Design review of a minibinder against an ESAT-6-like protein

The starting design is a 70-residue helical minibinder that lays its first helix along the helices of an ESAT-6-like protein, with its second helix adding contacts on one side. Every structure here is predicted, and every reported effect is computed from those structures rather than measured.

Target sequence: MAQRILITPDQVDAVAAQFRQGREESQQIIDRLNQQVQNMEGQWDGMTKQRFFQEFQEAKKSMDNFTQLLESISQELTHIANKFRQADNG

Starting design: SSSSIKALFTKLYVKAFAALFKVLLKFMGDPEEAKELVIRKAKRYLSGEADIEEVEKALEEVYKEVEEES

On the binder's first helix, I5, F9, L12, Y13, F17 and L20 follow the target from A59 to L77. Binder V23 meets target V12, V15 and L77, and binder F27 sits among target I7, P9, V12, I80 and F84. Binder K26 pairs its backbone with that of target L6, in a loop. From the second helix, K41 forms a salt bridge with target E76 and Y45 rests on target L69. All mutations are in the binder, and each round builds on the running best, initially the starting design.

Round 1. The variant with I5K, L20I and G29D is predicted to bind more weakly than the running best. It has no reliable pose, so its contacts are unknown. I5K puts a charge where isoleucine touched target A59, and L20I changes the branching of a side chain fitted against target I73 and L77. Either could cost packing, as might an effect of G29D on the binder's loop.

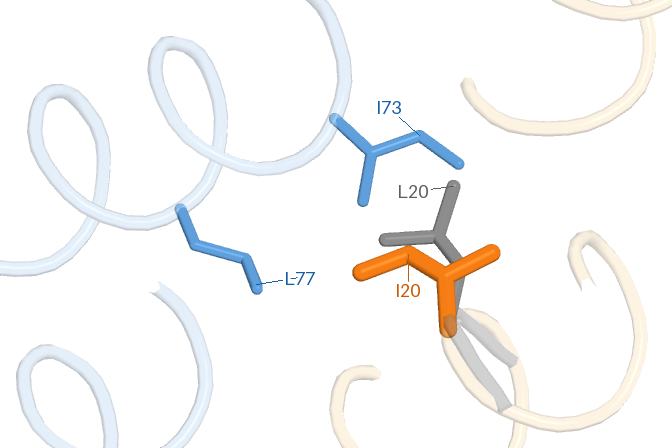
L20I beside target I73 and L77, with the old side chain gray, the new one orange and target residues blue. These views use one predicted model apiece and draw its polar contacts as dashes; only those that persist from model to model count as bonds in the text.

Round 2. G29P with K41R weakens predicted binding, and no dependable complex emerges. Binder K41 had lain against target L69, hydrogen bonded to S72 and paired with E76. Arginine keeps the charge but has a broader tip, while proline restricts a loop position that only brushed target R4. The two effects cannot be separated.

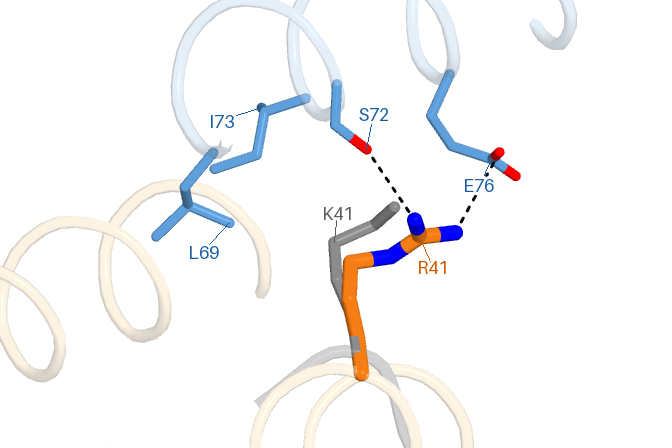
K41R with target L69, S72, I73 and E76.

Round 3. With A16W, G29Q and Y45M, predicted binding is greatly diminished and the pose is uncertain. Binder A16 sits just within reach of target F19, F66, L69, L70 and I73, where tryptophan plausibly has too little room. The variant also gives up the ring on target L69 and the flexible loop glycine.

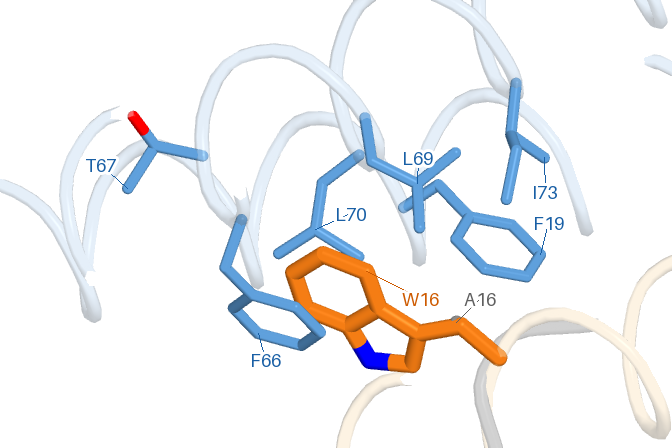
A16W, laid onto the earlier design's pose, with target F19, F66, L69, L70 and I73.

Round 4. The K26L variant has predicted binding on par with the running best, which stays unchanged. Leucine keeps the backbone hydrogen bond to target L6 and the packing on L6 and I7. This suggests the position works through its backbone and aliphatic carbons, with little need for a charge.

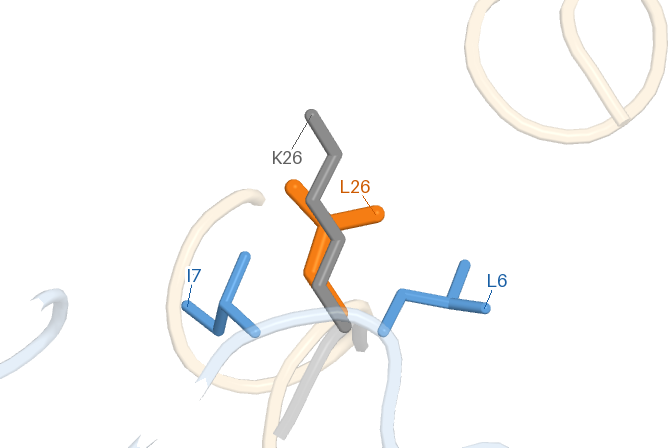
K26L against target L6 and I7.

Round 5. Together, F9H, Y13I and F27D sharply weaken predicted binding, leaving no trustworthy pose. The binder loses aromatic packing on target S62 and M63 at position 9, and a hydrogen bond to the S62 backbone at position 13. F27D puts a carboxylate among target I7, V12, I80 and F84, which is likely costly, although it is not tested alone.

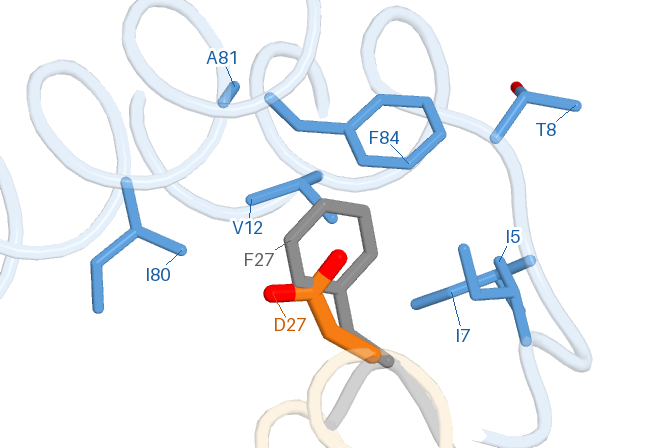
F27D, laid onto the earlier design's pose, with target I7, V12, I80 and F84.

Round 6. With A19R, predicted binding is enhanced, and this variant becomes the running best. Alanine hardly reached target F19, whereas arginine lies against that ring and hydrogen bonds to target Q18. The gain belongs to this one mutation, probably because a long side chain with a polar tip can serve both neighbours.

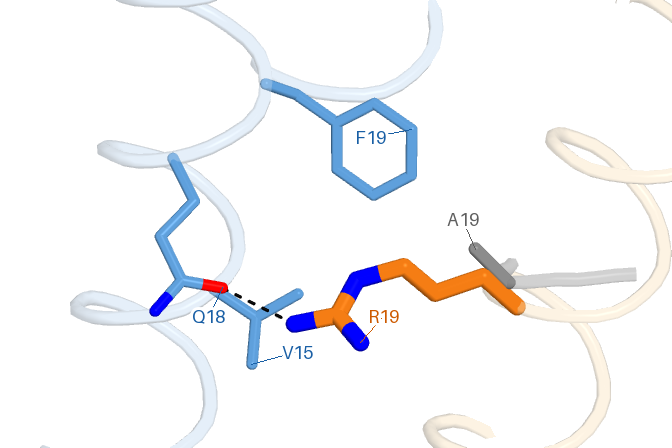
A19R with target V15, Q18 and F19.

Round 7. The variant with I5L, Y13F and K41G is expected to bind far more weakly than the running best, and it cannot be placed with confidence. Y13F removes the hydroxyl from a residue that hydrogen bonded to target N65 and the S62 backbone. K41G strips away the contacts with target L69, S72 and E76, and glycine may also loosen the helix. I5L reshapes the contact with target A59.

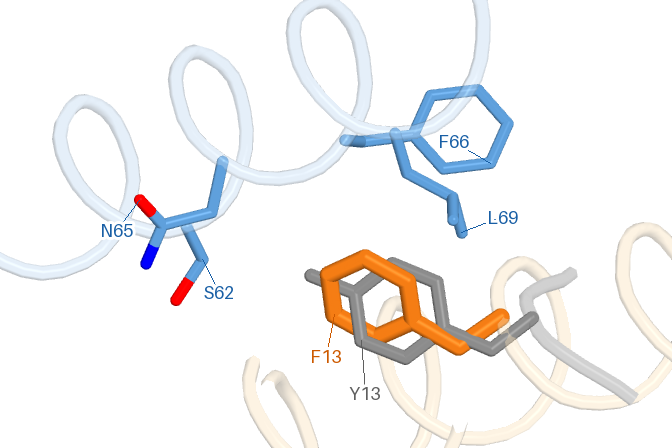
Y13F with target S62, N65, F66 and L69.

Round 8. Y13R with K41M has essentially no effect on predicted binding, and neither is kept. Arginine reproduces tyrosine's hydrogen bonds to target S62 and N65 and still lies along F66 and L69, so a ring appears unnecessary here. Methionine retains the packing on target L69 and E76 without the salt bridge or the bond to S72. Those polar links look dispensable in this pairing, though one mutation could be offsetting the other.

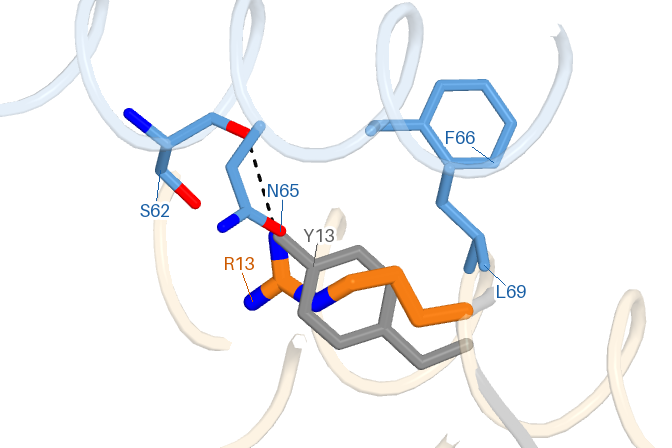
Y13R with target S62, N65, F66 and L69.

Round 9. With K26F and F27Y, predicted binding is greatly diminished. Binder position 26 loses its backbone hydrogen bonds to target L6 and I7, keeping only its packing on I7. Binder Y27 holds on to target I80 and F84 but loses I7, T8, P9, V12 and A81. The added hydroxyl, the bulkier neighbour or both seem to pry the binder away from the target's loop.

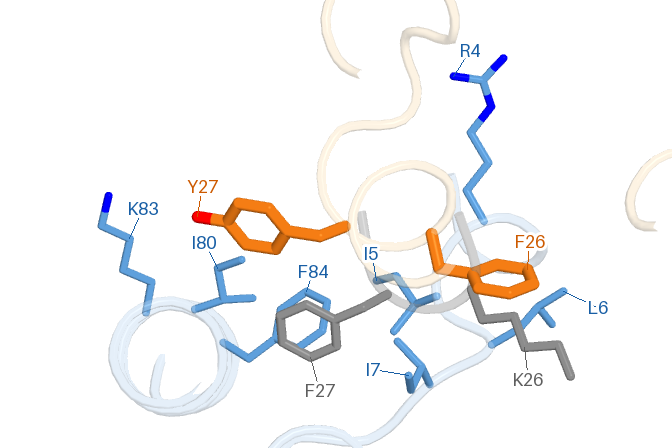
K26F and F27Y with target L6, I7, I80 and F84.

Round 10. The variant with L12I, A16L and R44M is predicted to bind more weakly than the running best. Binder position 12 still touches target F66, L16 now reaches target F66, L69 and L70, and position 44 makes no lasting contact in either form. The contacts do not explain the loss, though extra bulk at 16 may hold the helices apart.

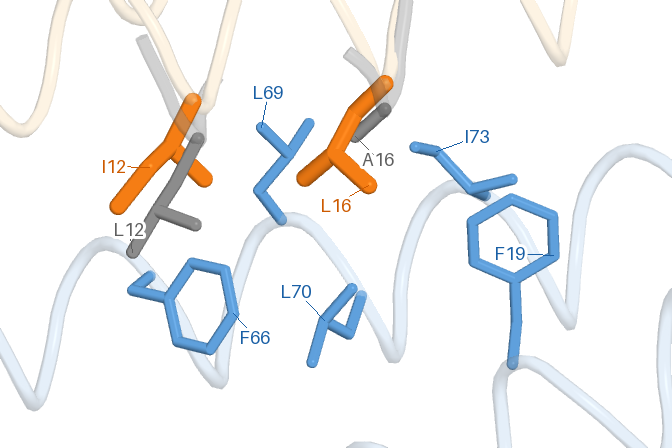
A16L and L12I with target F19, F66, L69, L70 and I73.

Round 11. F9M, Y45F and S70Q greatly improve predicted binding, and all three enter the running best. Binder M9 covers target S62, M63 and F66 as phenylalanine did, perhaps with a more adaptable fit. Binder F45 keeps target Q68 and L69, adds S72 and makes a backbone hydrogen bond to N65. At the binder's tail, Q70 reaches target L6, and elsewhere binder Y13 gains a bond to the target F66 backbone. No one mutation can be credited.

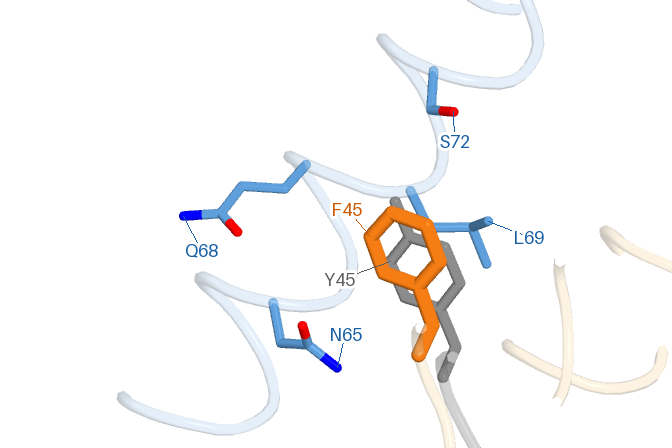
Y45F with target N65, Q68, L69 and S72.

Round 12. With L20M, V23I and F45N, predicted binding is greatly diminished. Binder M20 trades target L77 for E76, I23 adds target I7, and N45 retains only target L69. Binder L24 picks up target L77 and I80, but binder Y13 loses its hydrogen bonds to target S62, N65 and F66. The binder appears to shift, with the new contacts failing to repay those lost.

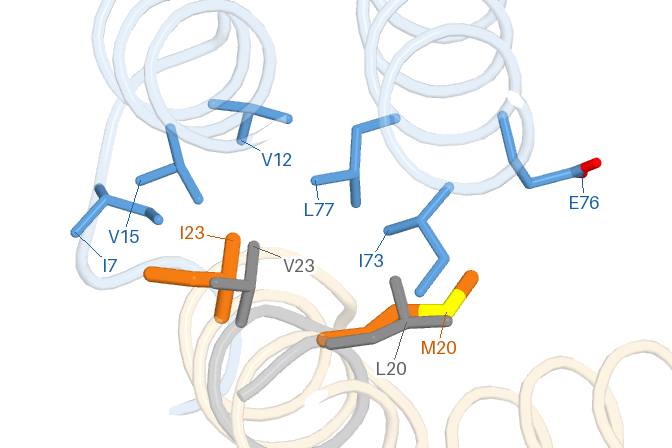
V23I and L20M with target I7, V12, V15, I73, E76 and L77.

Round 13. The variant with Y13W, R44W and F45D is expected to bind far more weakly than the running best, and its pose is unresolved. Tryptophan may be too wide for tyrosine's place by target N65 and F66, and aspartate is a poor substitute for a ring on target L69. R44W adds bulk at a position that only grazed target S72.

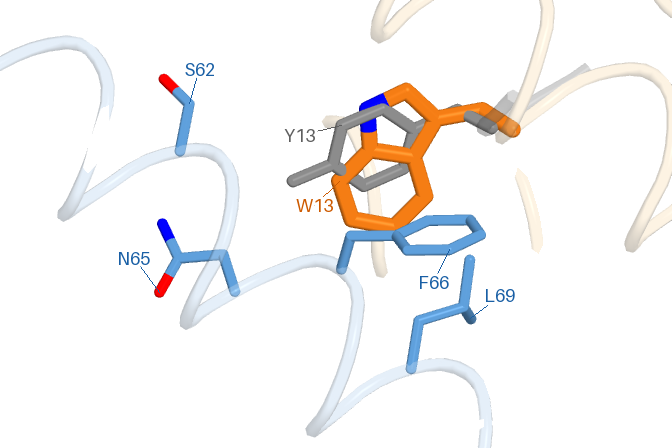
Y13W with target S62, N65, F66 and L69.

Round 14. M9L with R19A sharply weakens predicted binding. Leucine touches target A59 and M63 but misses S62 and F66, suggesting that it lacks the reach of methionine or phenylalanine. R19A undoes the gain of round 6, giving up target Q18 and most of the contact with F19. Both mutations probably contribute.

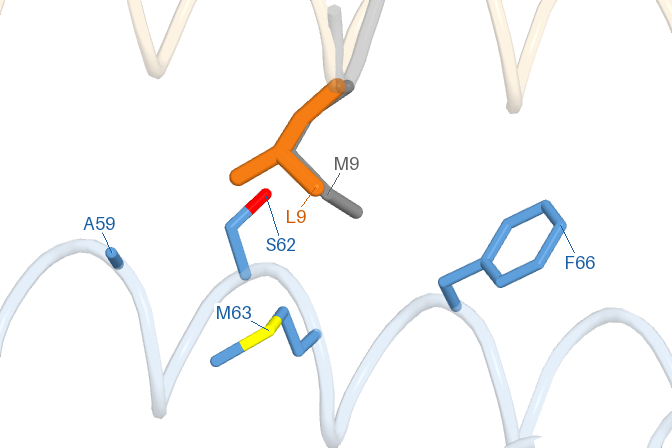
M9L with target A59, S62, M63 and F66.

Round 15. With Y13N, D30P and F45D, predicted binding is diminished. Binder N13 and D45 each retain only target L69, and binder K41 loses its salt bridge to target E76. Asparagine is polar but apparently too short to make tyrosine's hydrogen bonds. Binder P30, in the loop, just skims target Q3.

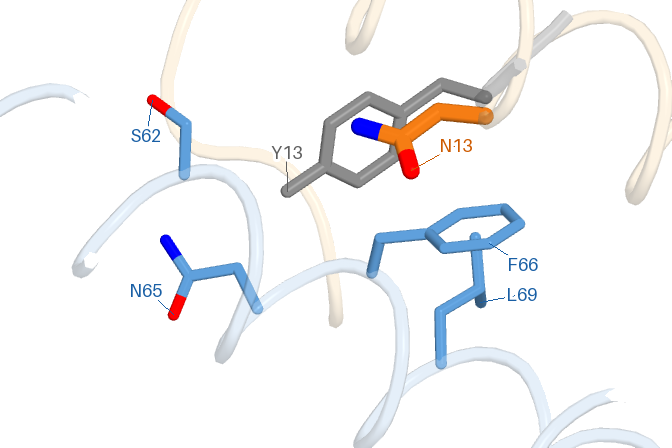
Y13N with target S62, N65, F66 and L69.

Round 16. The variant with M9I, K41R and F45A is predicted to bind far more weakly than the running best, with no credible pose. Isoleucine shortens the side chain facing target S62, M63 and F66, and alanine removes the ring covering target Q68, L69 and S72. K41R features in a weaker variant for the second time, again with other mutations, so its own effect remains unknown.

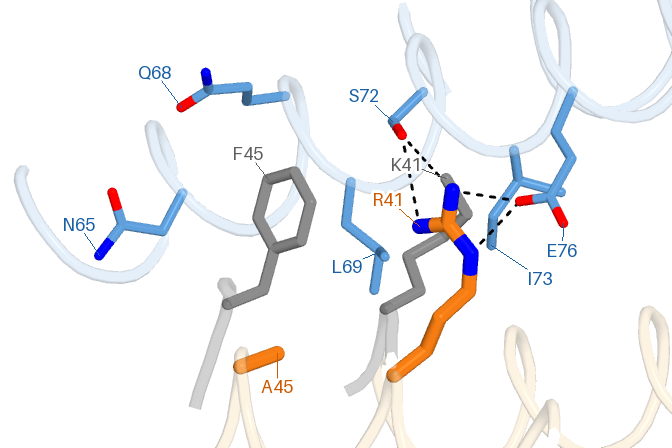
K41R and F45A with target N65, Q68, L69, S72, I73 and E76.

Round 17. L12R with Y13K improves predicted binding, and both join the running best. Binder R12 keeps the packing on target F66, while K13 lies on target F66 and L69 and hydrogen bonds to N65. Several hydrogen bonds involving backbone disappear, but binder S2 gains target A59 and binder I5 gains target M63. Long, flexible side chains may let this end of the helix settle closer, though neither mutation is isolated.

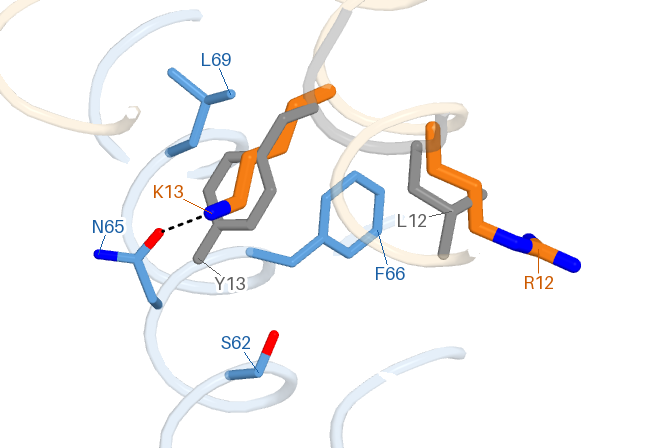
Y13K and L12R with target S62, N65, F66 and L69.

Round 18. With K26L, predicted binding is preserved, and the running best keeps its lysine. As in round 4, leucine maintains the backbone bond to target L6 and the packing on L6 and I7. Binder F27 loses its contact with target I5 at no evident cost.

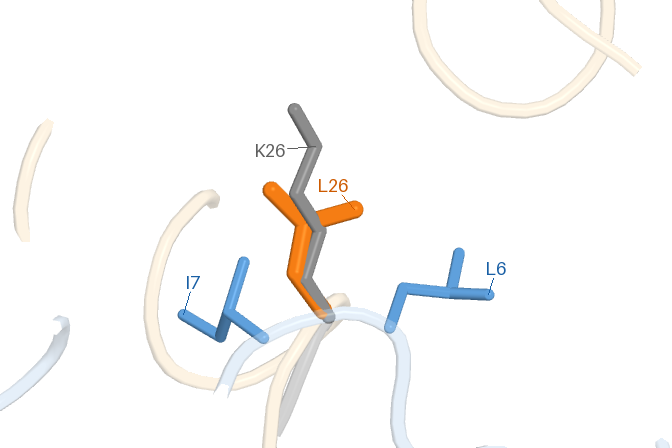
K26L beside target L6 and I7.

Round 19. The variant with K6E, A16I and R19G is expected to bind far more weakly than the running best. Binder G19 loses target Q18 and F19 and may destabilise the helix, while position 6 only brushes target S62 with either charge. Binder I16 presses on target F19 and F66, as binder S2, I5 and V23 lose target A59, M63 and V12 respectively. That pattern would fit a helix wedged outward at its middle.

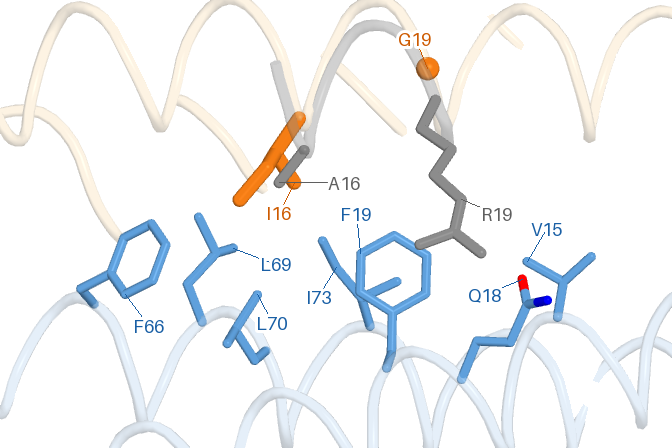
A16I and R19G with target V15, Q18, F19, F66, L69 and I73.

The best design overall comes from round 17 and carries F9M, L12R, Y13K, A19R, Y45F and S70Q. Its interface is modelled with confidence, and its predicted binding is far stronger than that of the starting design.

Final design: SSSSIKALMTKRKVKAFARLFKVLLKFMGDPEEAKELVIRKAKRFLSGEADIEEVEKALEEVYKEVEEEQ

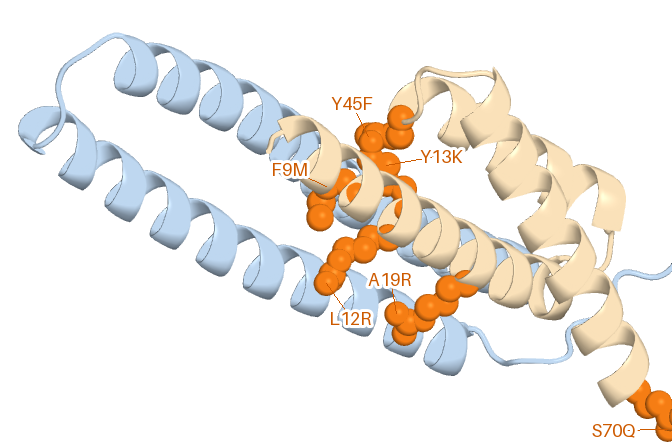
The whole final complex, with the target pale blue, the binder pale orange and side chains that differ from the start as orange spheres.

For this target, the predictions favor a long helix with closely fitted nonpolar contacts and long polar side chains alongside them. At one end, they favor binder F27 among target I7, P9, V12, I80 and F84, supported by binder L20 and V23. Lysine or leucine serves at binder position 26, with its backbone paired to target L6. At the other end, they favor binder I5 on target A59 and M63, and methionine at 9 reaching target S62, M63 and F66.

In between, the clearest single preference is binder R19 against target Q18 and F19. Binder position 13 suits a long hydrogen bond donor, such as lysine, arginine or tyrosine, that can cross target F66 and L69 to reach N65, and arginine fits beside it at 12. On the second helix, the predictions favor F45 over target Q68, L69 and S72, and a long unbranched side chain at 41 against target L69 and E76.

The changes to avoid are anything bulkier than alanine at binder position 16, a polar group at 27, a small residue at 19, branched side chains at 9 and loss of the ring at 45. Replacements for the loop glycine at 29 also appear only in variants predicted to be weaker. Most of these cautions come from combined mutations, so they are less certain than the results for A19R and K26L.